# Reshaping a nanobody against a Bosea lathyri nuclease homologue

The starting design is a 114-residue nanobody set against a largely helical face of a nuclease homologue from Bosea lathyri. All structures and binding effects described here come from a prediction model, with no laboratory measurement behind them.

Target sequence: MVRLDGVEGPGASDVCLDETGAKWACGLQARAALHNLLAGSTLYCKPRQSLGPDQYTSRCVLGSVGGSNWTDRDLAFLLVELGWARPTGTMIERLAPYARAAQQGKLGLWRGDWSIAPPARVN

Starting nanobody: QVQLVETGGGLVQPGGSLRLSCTASGFSFSLYSSTWYRQAPGKQRELVAVILLLTGITNYTDSVRGRFTISRDNTKNMVYLQMNSLKPEDTAVYYCNVDGNDSWGQGTQVTVSS

Computed backbone of the complex, before any changes:
């Protein structure tokens, strides 16, 4: 699994809270949303930033068979606009318009204002 | 290569209206989320409006909410910004863009003064 540069999202096993405080399997649903975005597309990734030994962030784009670079859709932007990721670090300014729109629309994790439940052990 | 062309700017009185248009070569707006930004002299470029590709959700900076409307016409491959109730504070060069694109067009000047 590659780690996208400039965004963060739930881990596959994460559980979130909705607007009423009820739990939902946001990690699994985010994974399902990613699978839907990849359907019929080829994912091309390029390493961008080292996070430590053998760990890197990447920029990934989705292309179609025969597509040009300009028809390739940036995966981080797509996940942010659907509410499955939010911007971090140097990408905050660039992605903020898409994140704010997704937040206004209560999409993905924004249905509970990005509330990821802590693991059973708090510390 | 993406080329973005903004048109429709001009001089208008306070309270007036303008419709800006964005055209592009080398891609279709139906494939991307789109934005409008503006830059006043001596200030940083700031977001004005966004329309998301997958959901069609729009959002606006607070100072223009209720006055400006972003829209998209896929049959004409155009994105618009309808600006109503214009104020002198709206004076700026306006730019459109799409997600993932780092290049800017020349923009279109909007000047609101009596």
């Amino acid at each position: 699994m590659v780690r996208l540069d400039g965004v963060e999202g739930p881990g596959a096993s994460d559980v979130c809270l909705d607007e009423t405080g009820a739990k939902w399997a946001c990690g699994l649903q985010a994974r399902a949303a990613l699978h839907n975005l990849l359907a019929g597309s080829t994912l091309y990734c390029k390493p961008r930033q080292s996070l430590g030994p053998d760990q890197y962030t990447s920029r990934c784009v989705l292309g179609s068979v025969g597509g040009s670079n300009w028809t390739d859709r940036d995966l981080a932007f797509l996940l942010v606009e659907l509410g499955w990721a939010r911007p971090t670090g140097t990408m905050i300014e660039r992605l903020a318009p898409y994140a704010r729109a997704a937040q206004q629309g209560k999409l993905g994790l924004w249905r509970g204002d990005w509330s990821i439940a802590p693991p059973a052990r708090v510390n | 290569q993406v080329q973005l062309v903004e048109t429709g700017g001009g001089l208008v009185q306070p309270g007036g209206s303008l419709r800006l248009s964005c055209t592009a070569s080398g891609f279709s707006f139906s494939l991307y989320s789109s934005t409008w930004y503006r830059q006043a002299p001596g200030k940083q470029r700031e977001l004005v409006a966004v329309i998301l590709l997958l959901t069609g959700i729009t959002n606006y900076t607070d100072s223009v909410r209720g006055r400006f409307t972003i829209s998209r016409d896929n049959t004409k491959n155009m994105v618009y910004l309808q600006m109503n109730s214009l104020k002198p504070e709206d004076t700026a060069v306006y730019y459109c863009n799409v997600d993932g694109n780092d290049s800017w067009g020349q923009g279109t000047q909007v000047t609101v003064s009596s």

Numbering runs sequentially along each chain, without an antibody numbering scheme. The nanobody's CDR1 reaches the target's loop at Trp70 and its helical residues Glu81 and Tyr98. CDR2 spreads over Leu82, Tyr98, Ala101 and Leu107, while CDR3 meets Phe77 and forms a salt bridge with Arg94. Every substitution below is in the nanobody and is judged against the current lead.

## Ser33 to Thr

What does an extra methyl group do in CDR1? Predicted affinity decreases. Ser33 hydrogen-bonds to the target's Glu81 and rests against Tyr98. Threonine keeps the hydroxyl, but the variant cannot be placed reliably, so crowding by its branch is only an inference.

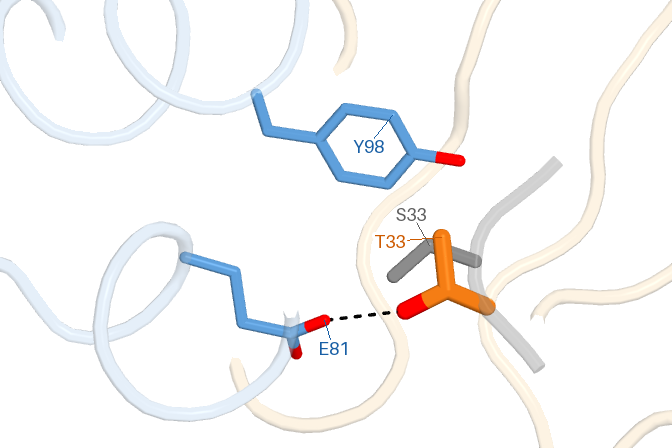
Ser33 to Thr near the target's Glu81 and Tyr98, with the old side chain gray, the new one orange and target residues blue. Only one of the repeated predictions is pictured each time, with dashes for its possible hydrogen bonds; the text goes by what most predictions agree on, which may be fewer bonds.

## Tyr32 to Trp and Thr55 to Leu

How do larger, greasier residues fare here? Predicted binding is reduced. Tyr32 lies against the target's Trp70 and hydrogen-bonds to the backbone of Trp70 and Thr71, while Thr55 touches Leu107. The variant's position is uncertain, and neither substitution can be singled out.

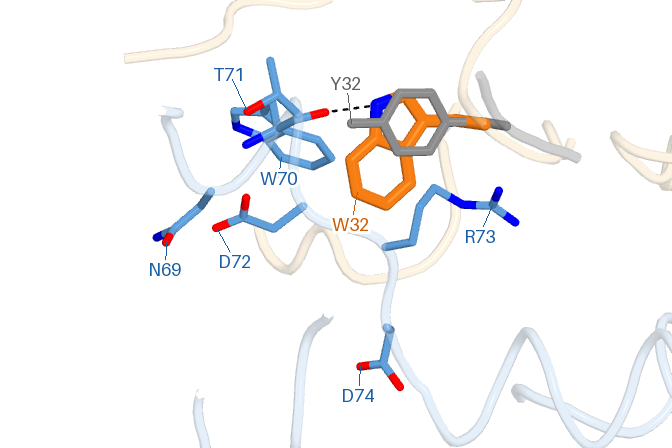
Tyr32 to Trp beside the target's Asn69 through Asp74.

## Ser33 to Arg

What happens with a positive charge facing the target's Glu81? Predicted affinity decreases. Arginine could in principle replace serine's hydrogen bond with a salt bridge, but no dependable arrangement emerges. It may be too long for the space beside Tyr98.

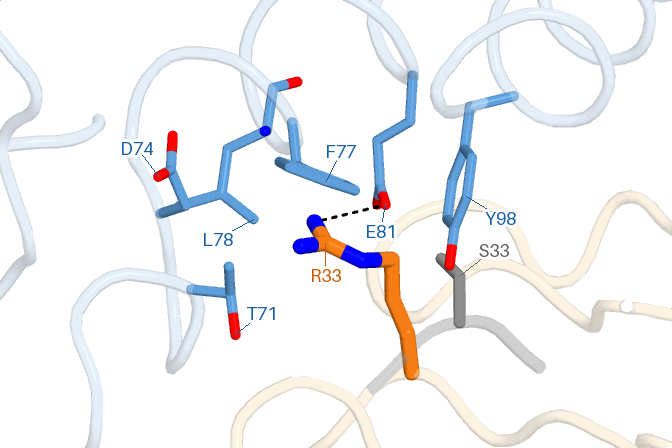
Ser33 to Arg among target residues including Phe77, Glu81 and Tyr98.

## Leu54 to Met

Does a more flexible side chain matter in CDR2? Predicted binding is essentially unchanged, and the starting design stays in front. Leu54 leans on the target's Leu82. Methionine is similarly nonpolar and might do the same job, though its contacts are unresolved.

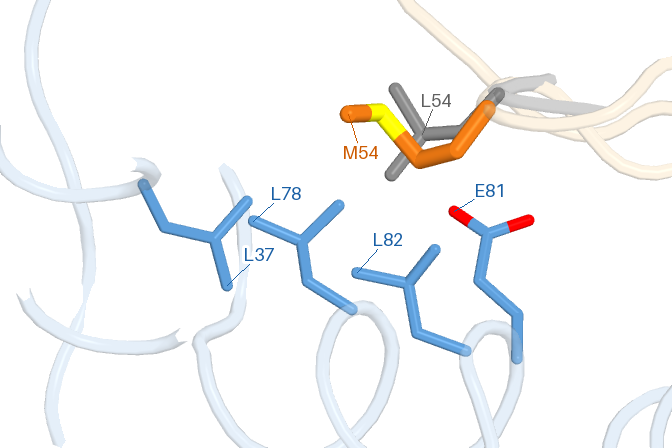
Leu54 to Met near the target's Leu37, Leu78, Glu81 and Leu82.

## Ser33 to Asn

What about an amide in place of the hydroxyl? Predicted binding is reduced. Asparagine can donate a hydrogen bond, as serine does to the target's Glu81, but it is bulkier. Size is a plausible cause, although the model settles on no clear pose.

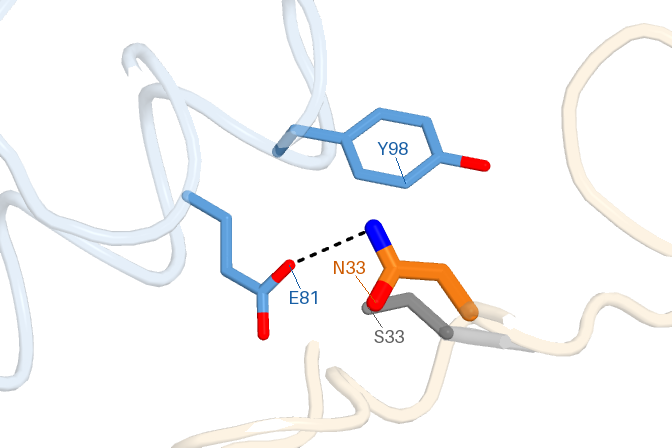
Ser33 to Asn beside the target's Glu81 and Tyr98.

## Leu54 to Arg

How does this position respond to a charge? Predicted affinity decreases. Arginine's placement is unclear, but leucine's partner, the target's Leu82, is nonpolar. Since methionine is tolerated, the site probably prefers an oily side chain.

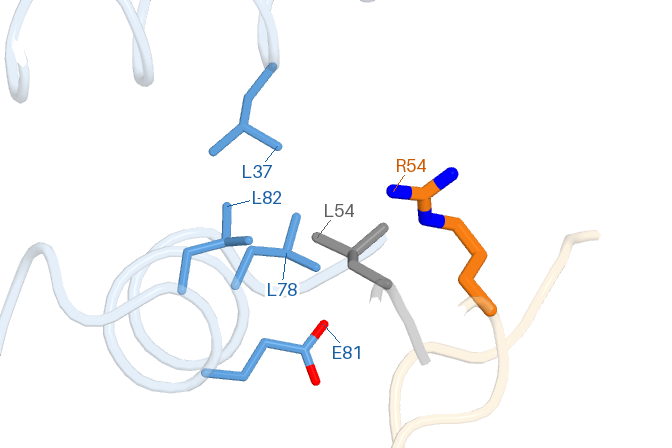
Leu54 to Arg, overlaid on the earlier design's pose, near the target's Leu37, Leu78, Glu81 and Leu82.

## Leu52 to Val and Leu54 to Val

What comes of shortening both leucines? The pair reduces predicted binding. Leu52 nestles among the target's Glu81, Tyr98 and Ala101, and Leu54 reaches Leu82. Valine may fall short at either site, but the variant has no trustworthy geometry to show this.

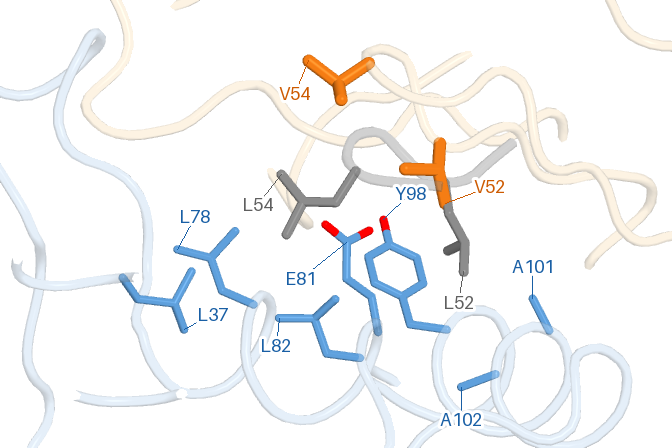
Leu52 to Val and Leu54 to Val, overlaid on the earlier design's pose, near the target's Leu82, Tyr98 and Ala101.

## Leu53 to Met

What does methionine do between those leucines? Predicted affinity increases, making this variant the current lead. Both the old and new residues hydrogen-bond to the target's Glu81 through their backbone, so the local contact does not explain the gain.

Elsewhere, the nanobody's Gly100 gains a backbone hydrogen bond to the target's Tyr98, while Thr55 stops touching Leu107 and Asp99 loses its packing against Tyr98. The interface may have resettled.

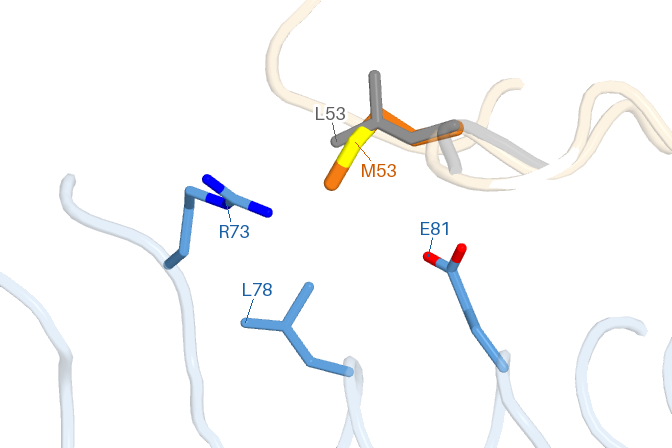
Leu53 to Met near the target's Arg73, Leu78 and Glu81.

## Tyr32 to Phe and Thr35 to Gly

What follows from trimming both CDR1 residues? Predicted affinity decreases sharply. In the current lead, Tyr32 only grazes the target's Thr71 and Asp72, whereas Thr35 sits against Tyr98. Glycine removes that side chain and could loosen the fold, but the paired change and an unreliable pose leave the cause open.

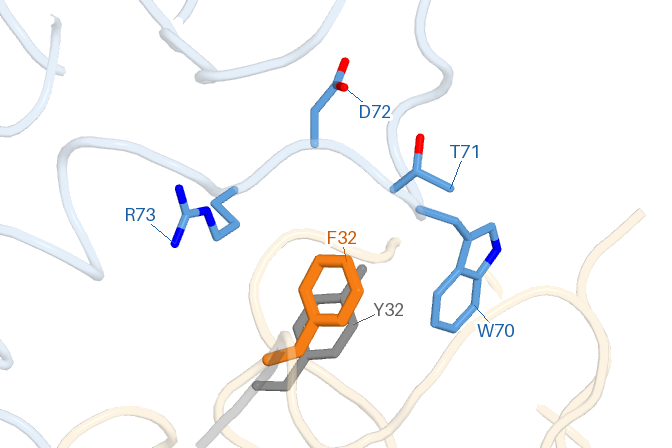
Tyr32 to Phe beside the target's Trp70 through Arg73.

## Leu52 to His

How does a polar ring compare with leucine? Predicted binding is greatly reduced. Leu52 fits against the target's Glu81, Tyr98 and Ala101. Flat, polar histidine probably matches that space poorly, though the model cannot say where it ends up.

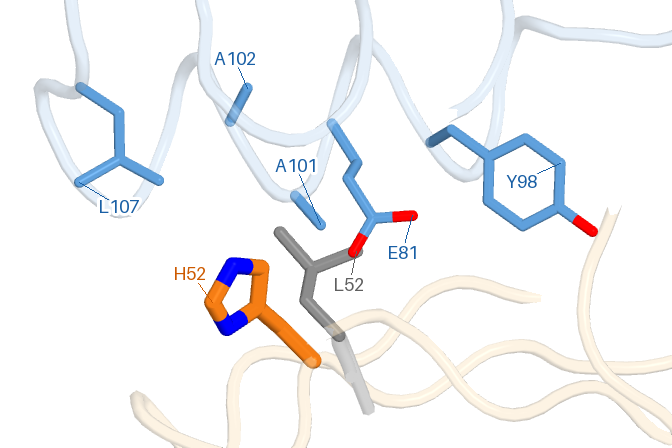
Leu52 to His among the target's Glu81, Tyr98, Ala101, Ala102 and Leu107.

## Asp99 to Pro

What does proline do in CDR3? Predicted binding is improved, and this substitution joins Met53 in the current lead. Asp99 touches the target's Phe77 and makes backbone hydrogen bonds with Arg94 and Tyr98, but its negative charge sits close to that of Glu81.

Proline gives up those bonds and lays its ring against both Phe77 and Tyr98. Relief of repulsion and better nonpolar contact probably outweigh the loss. The nanobody's Leu52 also reaches the target's Ala102, while Gly100 loses its bond to Tyr98.

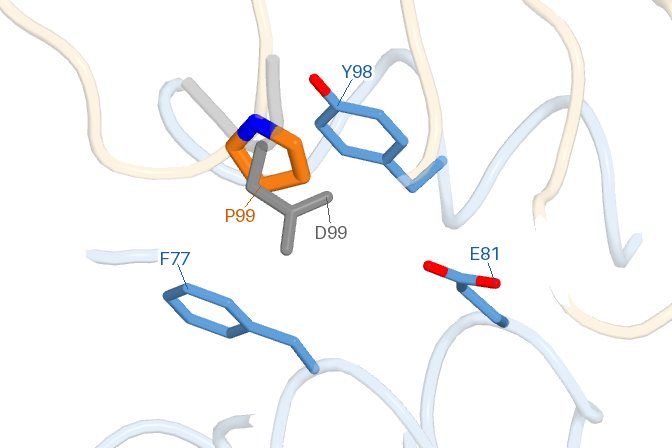
Asp99 to Pro beside the target's Phe77, Glu81 and Tyr98.

## Leu52 to Trp

How does the largest side chain fare here? Predicted affinity decreases steeply. Leucine is now surrounded by the target's Glu81, Tyr98, Ala101 and Ala102. Tryptophan yields no credible pose, and together with histidine it suggests that this hollow is the wrong shape for rings.

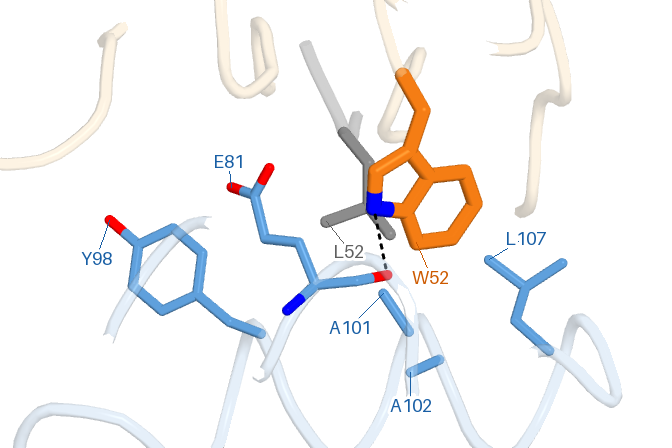
Leu52 to Trp among the target's Glu81, Tyr98, Ala101, Ala102 and Leu107.

## Ser33 to Ala and Leu54 to Met

What results from pairing these modest changes? Predicted binding is much reduced, and the new contacts are uncertain. Leu54 touches the target's Leu78 and Leu82, and methionine alone made little difference in the starting design. Suspicion therefore falls on alanine, which cannot make serine's hydrogen bond to Glu81. Position 33 seems to need both small size and a hydroxyl.

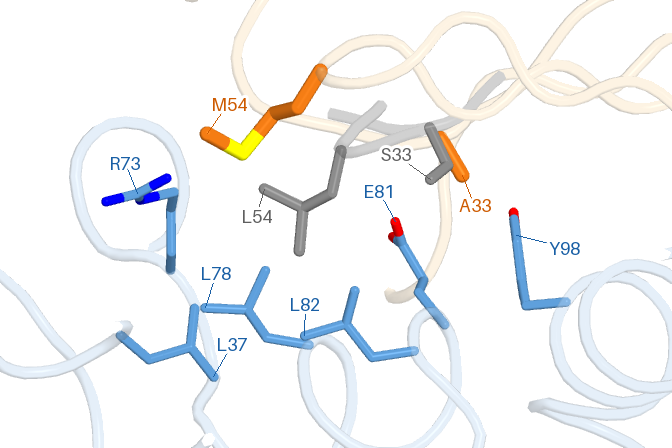
Ser33 to Ala and Leu54 to Met, overlaid on the earlier design's pose, near the target's Leu78, Glu81, Leu82 and Tyr98.

## Tyr32 to Phe and Val98 to Lys

How does phenylalanine do with a different partner? Predicted affinity increases, and both substitutions are carried forward. Going into this trial, Tyr32 rests on the target's Trp70 and hydrogen-bonds to the backbone of Asn69 through Thr71. Phenylalanine, lacking the hydroxyl, lies against Asp72 and Arg73 instead.

The nanobody's Lys98, like the valine before it, only brushes the target's Tyr98. Neither substitution can claim the gain alone, but Phe32 is evidently tolerable, which casts more suspicion on Gly35 in the earlier pairing.

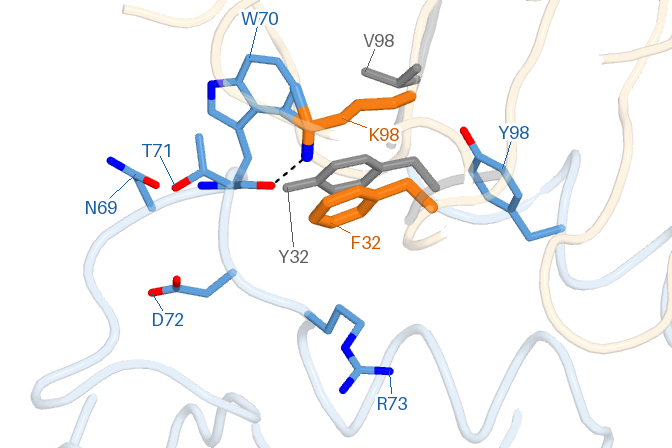
Tyr32 to Phe and Val98 to Lys, with the target's Asn69 through Arg73 and Tyr98.

## Gly100 to His

What does adding a side chain here change? Predicted binding holds about level, so glycine stays. Gly100 hydrogen-bonds to the target's Arg94 through its backbone. Histidine also bonds to Arg94, perhaps making this an even exchange.

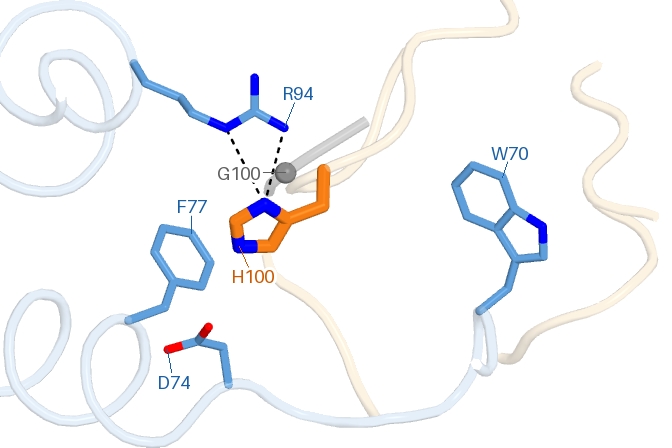
Gly100 to His near the target's Trp70, Asp74, Phe77 and Arg94.

## Lys98 to Val and Asn101 to Ser

What happens when valine returns alongside a smaller residue at 101? Predicted affinity decreases, and the current lead stands. The nanobody's residue 98 skims the target's Tyr98 either way. Asn101 lightly touches Arg94, whereas serine has no consistent partner. Such faint contacts explain little, and either substitution could be responsible.

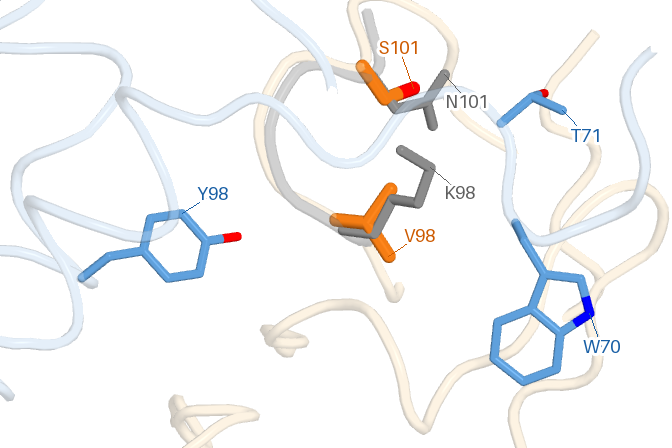
Lys98 to Val and Asn101 to Ser, with the target's Trp70, Thr71 and Tyr98.

## The final design

The best design carries Tyr32 to Phe, Leu53 to Met, Val98 to Lys and Asp99 to Pro. Its predicted binding is greatly improved over the start, although the modelled interface is only moderately certain.

Final nanobody: QVQLVETGGGLVQPGGSLRLSCTASGFSFSLFSSTWYRQAPGKQRELVAVILMLTGITNYTDSVRGRFTISRDNTKNMVYLQMNSLKPEDTAVYYCNKPGNDSWGQGTQVTVSS

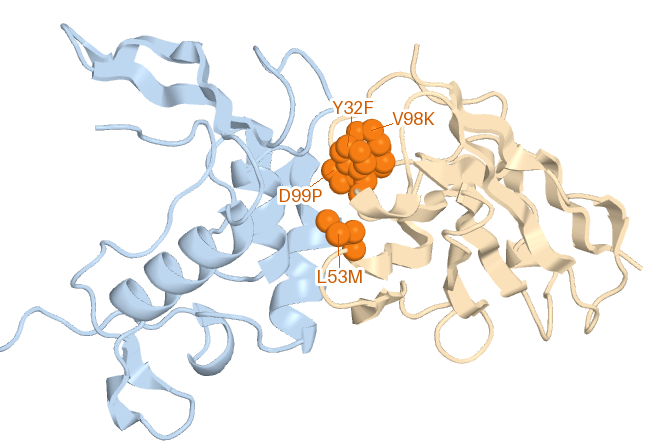
The whole final complex, with the target pale blue, the nanobody pale orange and side chains that differ from the start as orange spheres.

## What this target wants

The predictions favor a close fit around the target's Glu81 and Tyr98. That means a small hydroxyl at nanobody position 33, leucine at 52, and an uncharged proline at 99 against Phe77 and Tyr98. Thr35, also against Tyr98, looks worth keeping.

Around this core, they favor leucine or methionine at 54 facing the target's Leu78 and Leu82, methionine at 53, and Phe32 paired with Lys98. The nanobody's Gly100 and Asp102 engage the target's Arg94, though Asp102 is never varied.

The changes to avoid, by the same predictions, are enlarging Ser33 or removing its hydroxyl, putting rings at 52, placing arginine at 54, shortening both CDR2 leucines at 52 and 54, and leaving a negative charge at 99 near the target's Glu81.